Substitutions in a nanobody designed against a DUF7668 domain

A binder at this site must meet greasy side chains, charged groups and exposed backbone within a single patch. The nonpolar surfaces offer packing, but any polar group buried alongside them gives up water and needs a new partner. The target was a DUF7668 domain-containing protein from Amycolatopsis, possibly one domain of it, and the binder was a 116-residue nanobody. All complexes were modeled, and all binding outcomes were predicted from them rather than measured.

Target sequence: MEGRRMEDTAPREVEDLVFQAVSMLVSGDVAGLERWTGGLRMSAAQMRAALDDYDAEFVLPSKPEQMSSTDFYDAAKERPWFRVDTFLRTANGPTDLVLQLDVFQDESGRYTLLVNNIFIP

Starting nanobody: QVQLVESGGGLVQPGGRLRLSCAASGFTVTPDIIQWYRQSPGTERELVAAILVSFGITDYGDSVKGRFTISRDNAKTTVYLEMNSLKPEDTATYYCSAILGLDTYWGRGTQVTVSS

Folding the sequences together gives this model.
Amino acid sequence: MEGRRMEDTAPREVEDLVFQAVSMLVSGDVAGLERWTGGLRMSAAQMRAALDDYDAEFVLPSKPEQMSSTDFYDAAKERPWFRVDTFLRTANGPTDLVLQLDVFQDESGRYTLLVNNIFIP
Amino acid sequence: QVQLVESGGGLVQPGGRLRLSCAASGFTVTPDIIQWYRQSPGTERELVAAILVSFGITDYGDSVKGRFTISRDNAKTTVYLEMNSLKPEDTATYYCSAILGLDTYWGRGTQVTVSS
């Protein structure tokens, strides 16, 4: 864990973007999240299905949740800047359903997010 | 004015190939994502391919995976769809779209017809 997988490897700006993505997903705005991510990796229909299969009433937390991020290397594919995992939450606390995002920053400083998966680890 | 102009459509025999182009103009910054959609009469639009423009990360619809390739010209704001092993079921109007932030822009489409 020496400095690579601690929460402080994700900039505060990324935490705000992840919170916004969670907010859209929880409020049922899967169409908006698809528009923001271009439907790359997961479509609105796939996101909706993953939430419906879990059969829980998700809520927006009052503040950004603690998240983990990792760099990962794939010699056959371009490595994302970070992969962020955050647990979706109900009124009774966090669930084991994870929203996994890949977060890219271009040379101009603009961030783009992809919804890589919604899954139980 | 922001414009997306598709070109390269036409009539081709099964097993043939075509290359579509999507020329983007009037954007002050590079779009985040460019997509190809297609639609046949009486059906819903189908996402065919998408590219995260600044990073070259791509994805494809299941029906075209392995046959179609999306790419970009880094020196120009043009995105291509290379279509190989074309089938009659690929017959559709193909639309380019661009995403910049929360805004989505659409082209007018180009017709691809694969004759049996």

Numbering is sequential along each chain and follows no antibody scheme. The target presented helical residues R35, W36 and T37, a loop from G38 to R41, and strand residues including F104, Q105, D106, R110, T112 and L114. Each mutant was compared with the parent, meaning the best design up to that point, which was initially the starting nanobody.

The mutation S54→N altered a CDR2 serine that grazed target D106. Next to the parent, the mutant was predicted to bind less well. Its placement on the target was uncertain, so any role for the larger amide remained conjecture.

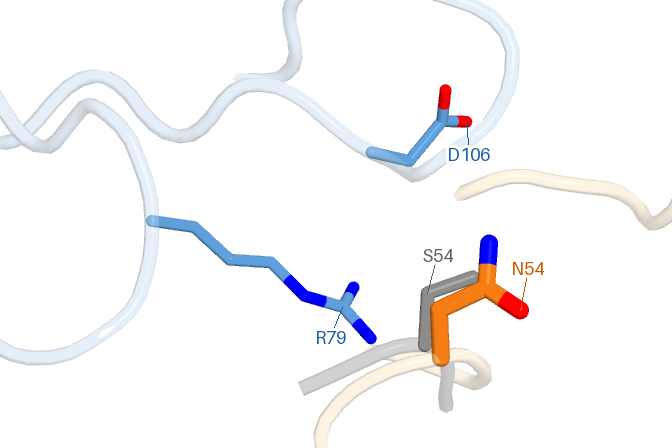
S54→N near target R79 and D106, with the old side chain in gray, the new one in orange and target residues in blue. Each close-up shows one of several predicted models, with close polar atoms joined by dashes; a bond that most other predictions lack is treated as absent in the text.

In CDR3, I99→Y replaced an isoleucine in light contact with target R35 and G38. With this mutation, predicted binding was greatly reduced. No dependable arrangement emerged, and the ring may have been too bulky to sit against the end of the target helix.

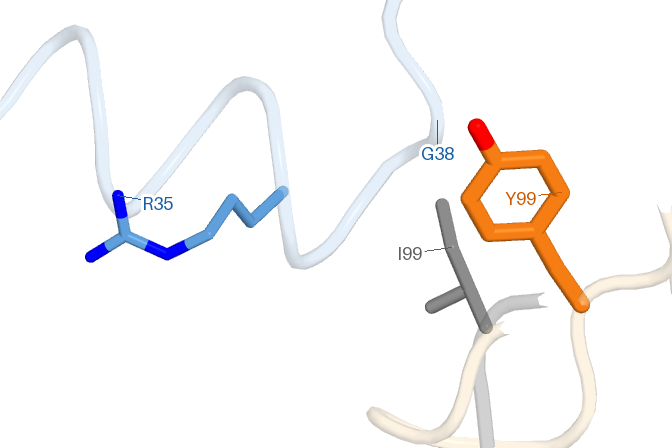
I99→Y with target R35 and G38.

F55→L removed a CDR2 ring that lay against target F104, Q105 and D106. Predicted affinity declined from that of the parent. The new contacts could not be assigned, but leucine, though hydrophobic, lacks the broad flat face that presumably covered this strand.

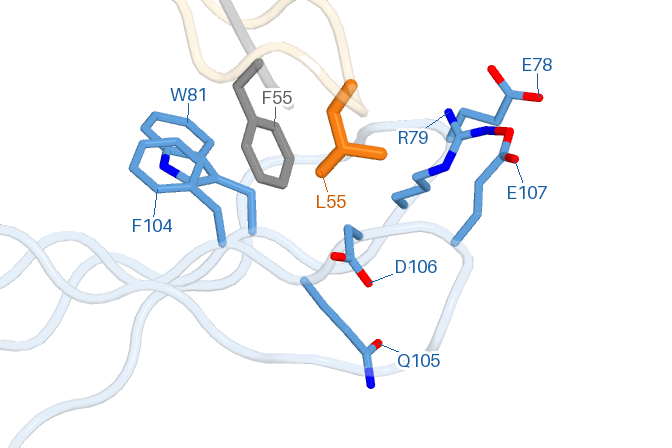
F55→L with target residues including F104, Q105 and D106.

A50→L enlarged a CDR2 alanine resting on target L40. Relative to the parent, the mutant was predicted to bind far worse, and it found no well-defined position. A methyl group already reached L40, so additional carbons probably held the surfaces apart.

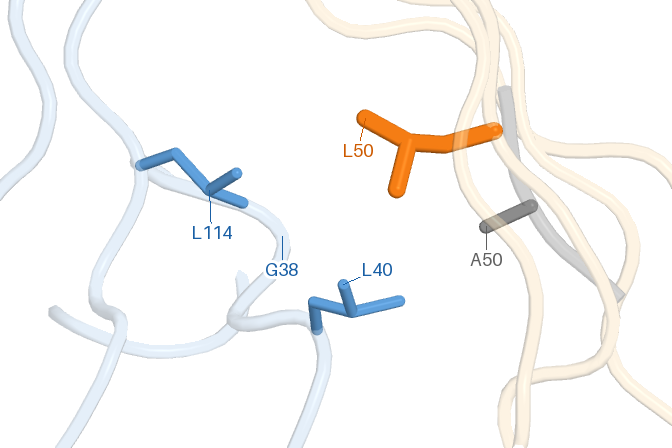
A50→L with target G38, L40 and L114.

S54→L put a hydrophobic residue in place of the serine beside target D106. Binding was expected to be much weaker as a result. The complex was poorly defined; leucine adds bulk and cannot hydrogen-bond to a carboxylate, and either could have mattered.

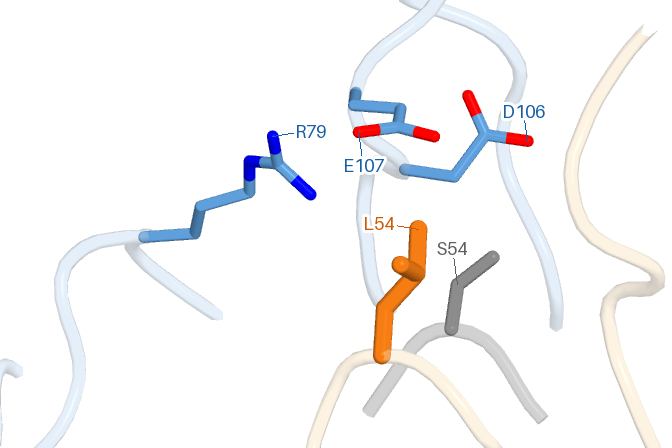
S54→L with target R79, D106 and E107.

A50→K introduced a long, charged side chain where alanine met target L40. Computed affinity fell far below that of the parent. No reliable contacts were obtained. Crowding was again plausible, perhaps compounded by burying a charge against a nonpolar residue.

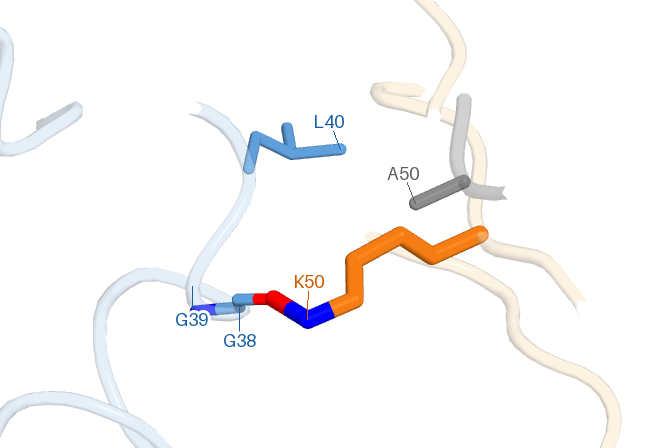
A50→K with target G38, G39 and L40.

F55→P substituted proline for the phenylalanine covering target F104, Q105 and D106. The mutant was predicted to bind worse than the parent, and its orientation was unresolved. Loss of the aromatic face could account for this, as with leucine, although proline also constrains the loop.

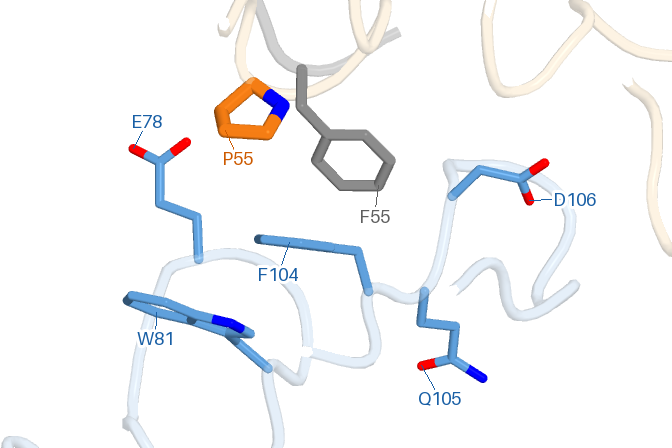
F55→P with target residues including F104, Q105 and D106.

G101→H added a side chain to a CDR3 glycine that brushed target W36 and R110. With histidine present, predicted binding was reduced. The model was too uncertain to distinguish a clash from the loss of a backbone conformation that favors glycine.

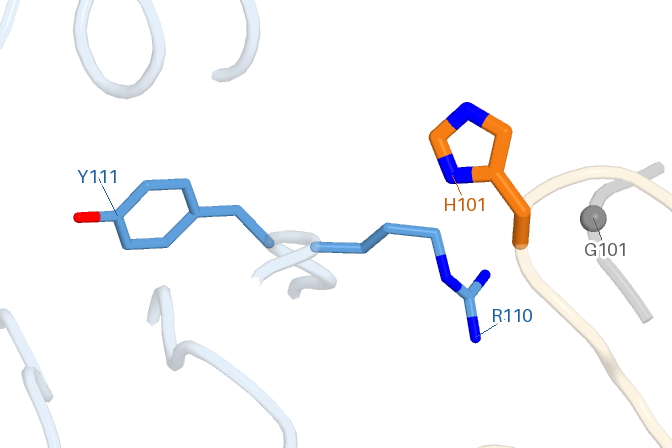
G101→H with target R110 and Y111.

A50→I placed a β-branched residue at the alanine contact with target L40. Predicted affinity dropped sharply, again without a trustworthy complex. Leucine, lysine and isoleucine had now fared alike, which suggested that size mattered more here than charge or branching.

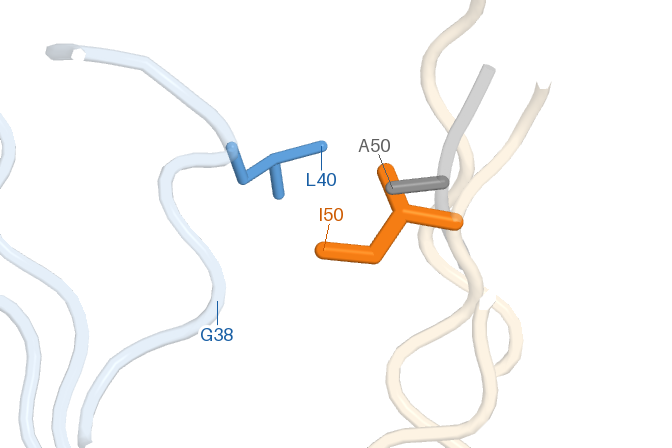
A50→I with target G38 and L40.

S54→R brought a positive charge to the position that skimmed target D106. Compared with the parent, this mutant was predicted to bind less well. It had no settled binding mode, so there was no evidence for the salt bridge that an arginine near an aspartate might suggest.

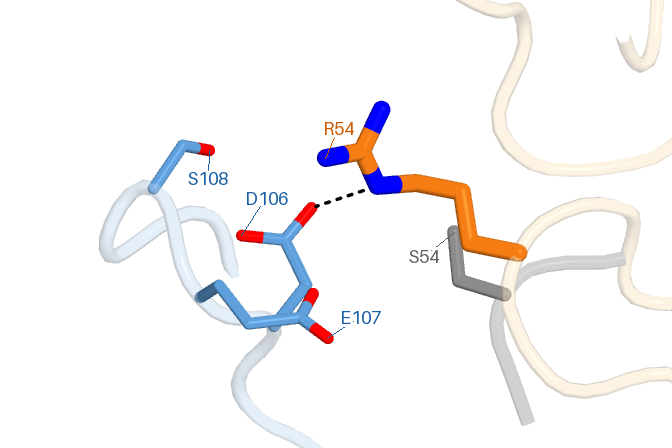
S54→R with target D106, E107 and S108.

L52→H exchanged a CDR2 leucine packed against target F104 and T112 for a polar ring. Predicted binding was essentially maintained. Histidine hydrogen-bonded to T112, while binder I57 gained contact with target L114 and binder K76 formed a salt bridge with target E107. These gains may only have offset the lost leucine packing, and the parent was kept.

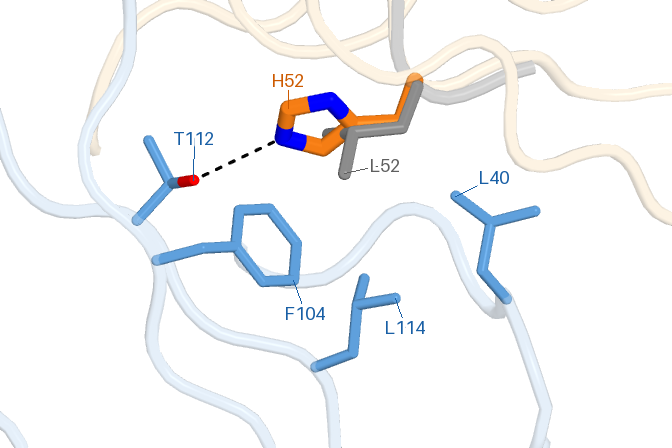
L52→H with target L40, F104, T112 and L114.

In CDR1, D32→Y replaced the aspartate that formed a salt bridge with target R110. Modeled affinity declined from the parent's level. The tyrosine could not be placed reliably, but a neutral ring cannot preserve that charge pairing, which was the likely cost.

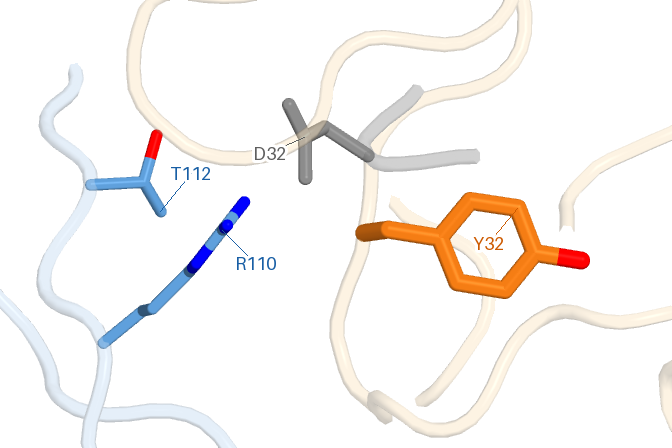
D32→Y with target R110 and T112.

I33→V trimmed one carbon from a CDR1 isoleucine lying on target T37, G38 and L40. Next to the parent, the mutant was predicted to bind far worse. No credible complex resulted, and the contacts did not explain so large an effect from so small a change.

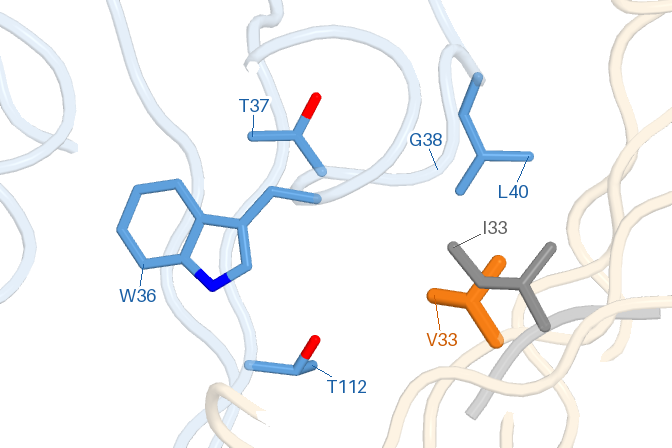
I33→V with target W36, T37, G38, L40 and T112.

I99→M offered a flexible, unbranched chain in place of the isoleucine near target R35 and G38. Binding was expected to weaken with this mutation, though less than with tyrosine. The geometry remained uncertain; flexibility may have eased crowding without supplying a good partner for the polar backbone.

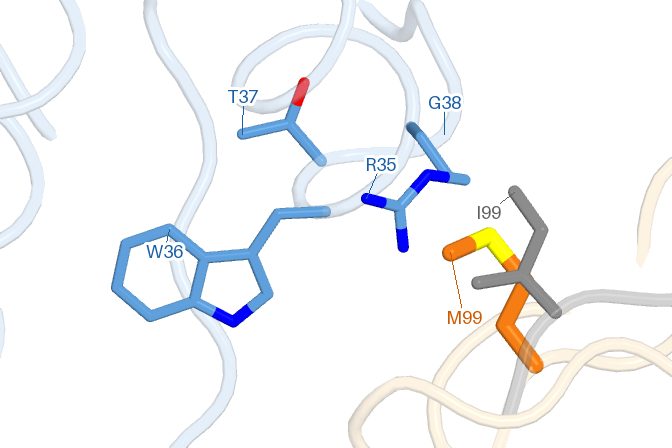
I99→M with target R35, W36, T37 and G38.

S54→H set an imidazole where serine had lightly touched target D106. Predicted affinity was lower than the parent's, and the interface was ill defined. All four replacements were larger than serine and fared worse despite differing chemistry, pointing to limited room or a loop shape that favored serine.

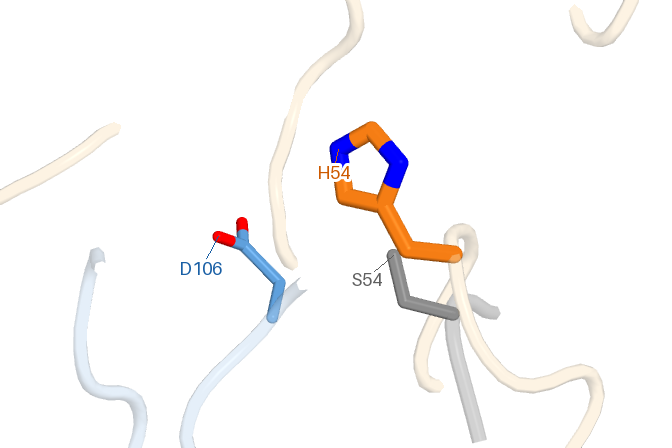
S54→H with target D106.

I99→N put a short amide at the position where isoleucine made marginal contact with target R35 and G38. Relative to the parent, the mutant was predicted to bind far better, and it became the new parent. N99 hydrogen-bonded to the backbone of target R35, while binder Q35 lost its hydrogen bond to the backbone of target G38. Asparagine apparently had the length and polarity to satisfy backbone at the helix end, a fit that the longer tyrosine and methionine presumably could not achieve.

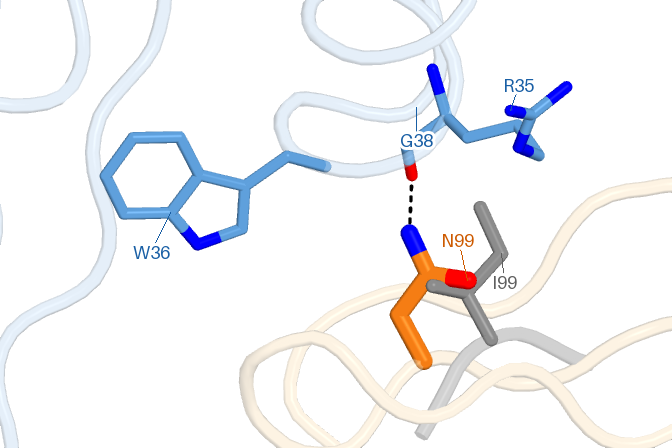
I99→N with target R35, W36 and G38.

On the N99 background, I33→S shortened an isoleucine that now contacted target T37, G38, L40 and T112. With this mutation, predicted binding was enhanced, and the double mutant became the parent. Serine only grazed T37, G38 and L40, while binder L52 exchanged its contact with target T112 for packing against L40 and L114. The freed space may have let L52 settle onto the two leucines. Smaller size alone was not a sufficient explanation, since valine had fared much worse, albeit in a parent that still had I99.

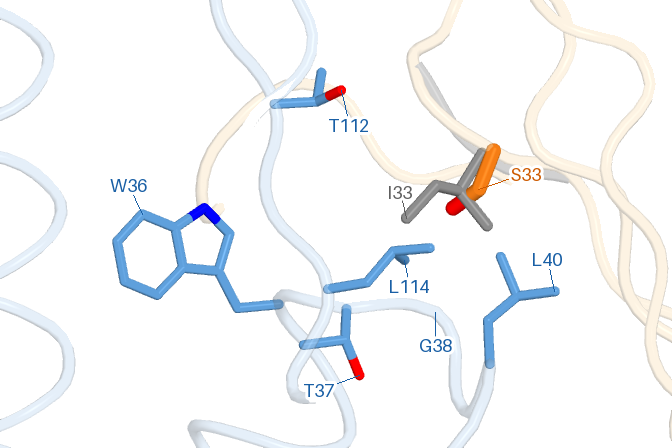
I33→S with target W36, T37, G38, L40, T112 and L114.

F55→Y added a hydroxyl to the ring that, in this parent, lay against target R79, F104, Q105 and D106. Predicted affinity declined, and the mutation was not retained. Tyrosine kept F104 and Q105, reached target D74 and hydrogen-bonded to the backbone of target P80, but lost R79 and D106. The new bond may have drawn the ring from a better seat. Together with leucine and proline, this suggested a preference for an unsubstituted aromatic face.

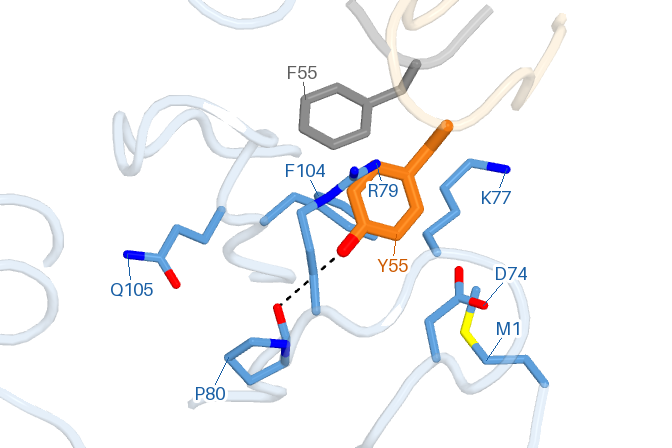
F55→Y with target residues including D74, R79, P80, F104 and Q105.

The best design overall was I33→S + I99→N. It was predicted to bind far better than the starting nanobody, although its modeled interface carried only moderate confidence.

Final nanobody: QVQLVESGGGLVQPGGRLRLSCAASGFTVTPDSIQWYRQSPGTERELVAAILVSFGITDYGDSVKGRFTISRDNAKTTVYLEMNSLKPEDTATYYCSANLGLDTYWGRGTQVTVSS

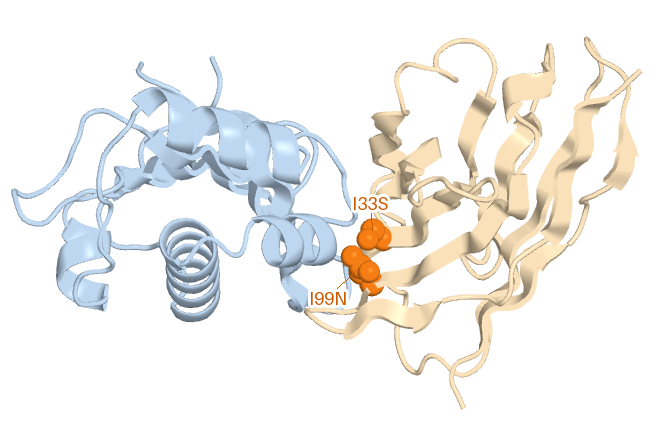
The final complex, with the target in pale blue, the binder in pale orange and the side chains that differ from the start as orange spheres.

For this target, the predictions favored a compact hydrophobic contact edged by precisely placed polar groups. In CDR2 they favored alanine at 50 against target L40, and phenylalanine at 55 across target R79 and F104 to D106. Between these, binder L52 covered target L40, F104 and L114, although histidine was tolerated there in the starting design. The preferred polar residues were asparagine at 99, bonded to the backbone of target R35, and aspartate at 32, paired with target R110. Serine was favored over isoleucine at 33, a comparison made only with N99 present.

The final model also placed binder I57 on target F104, D59 on L40 and the backbone of R41, L102 on W36, Q35 on G38, L47 on G39, and V29 and L100 on R110, but none of these binder positions was varied. The predictions argued against enlarging binder A50, S54 or G101, putting tyrosine or methionine at 99 or valine at 33, replacing F55, or giving up the charge of D32. They also showed that a new hydrogen bond need not improve predicted binding when existing packing is lost in exchange.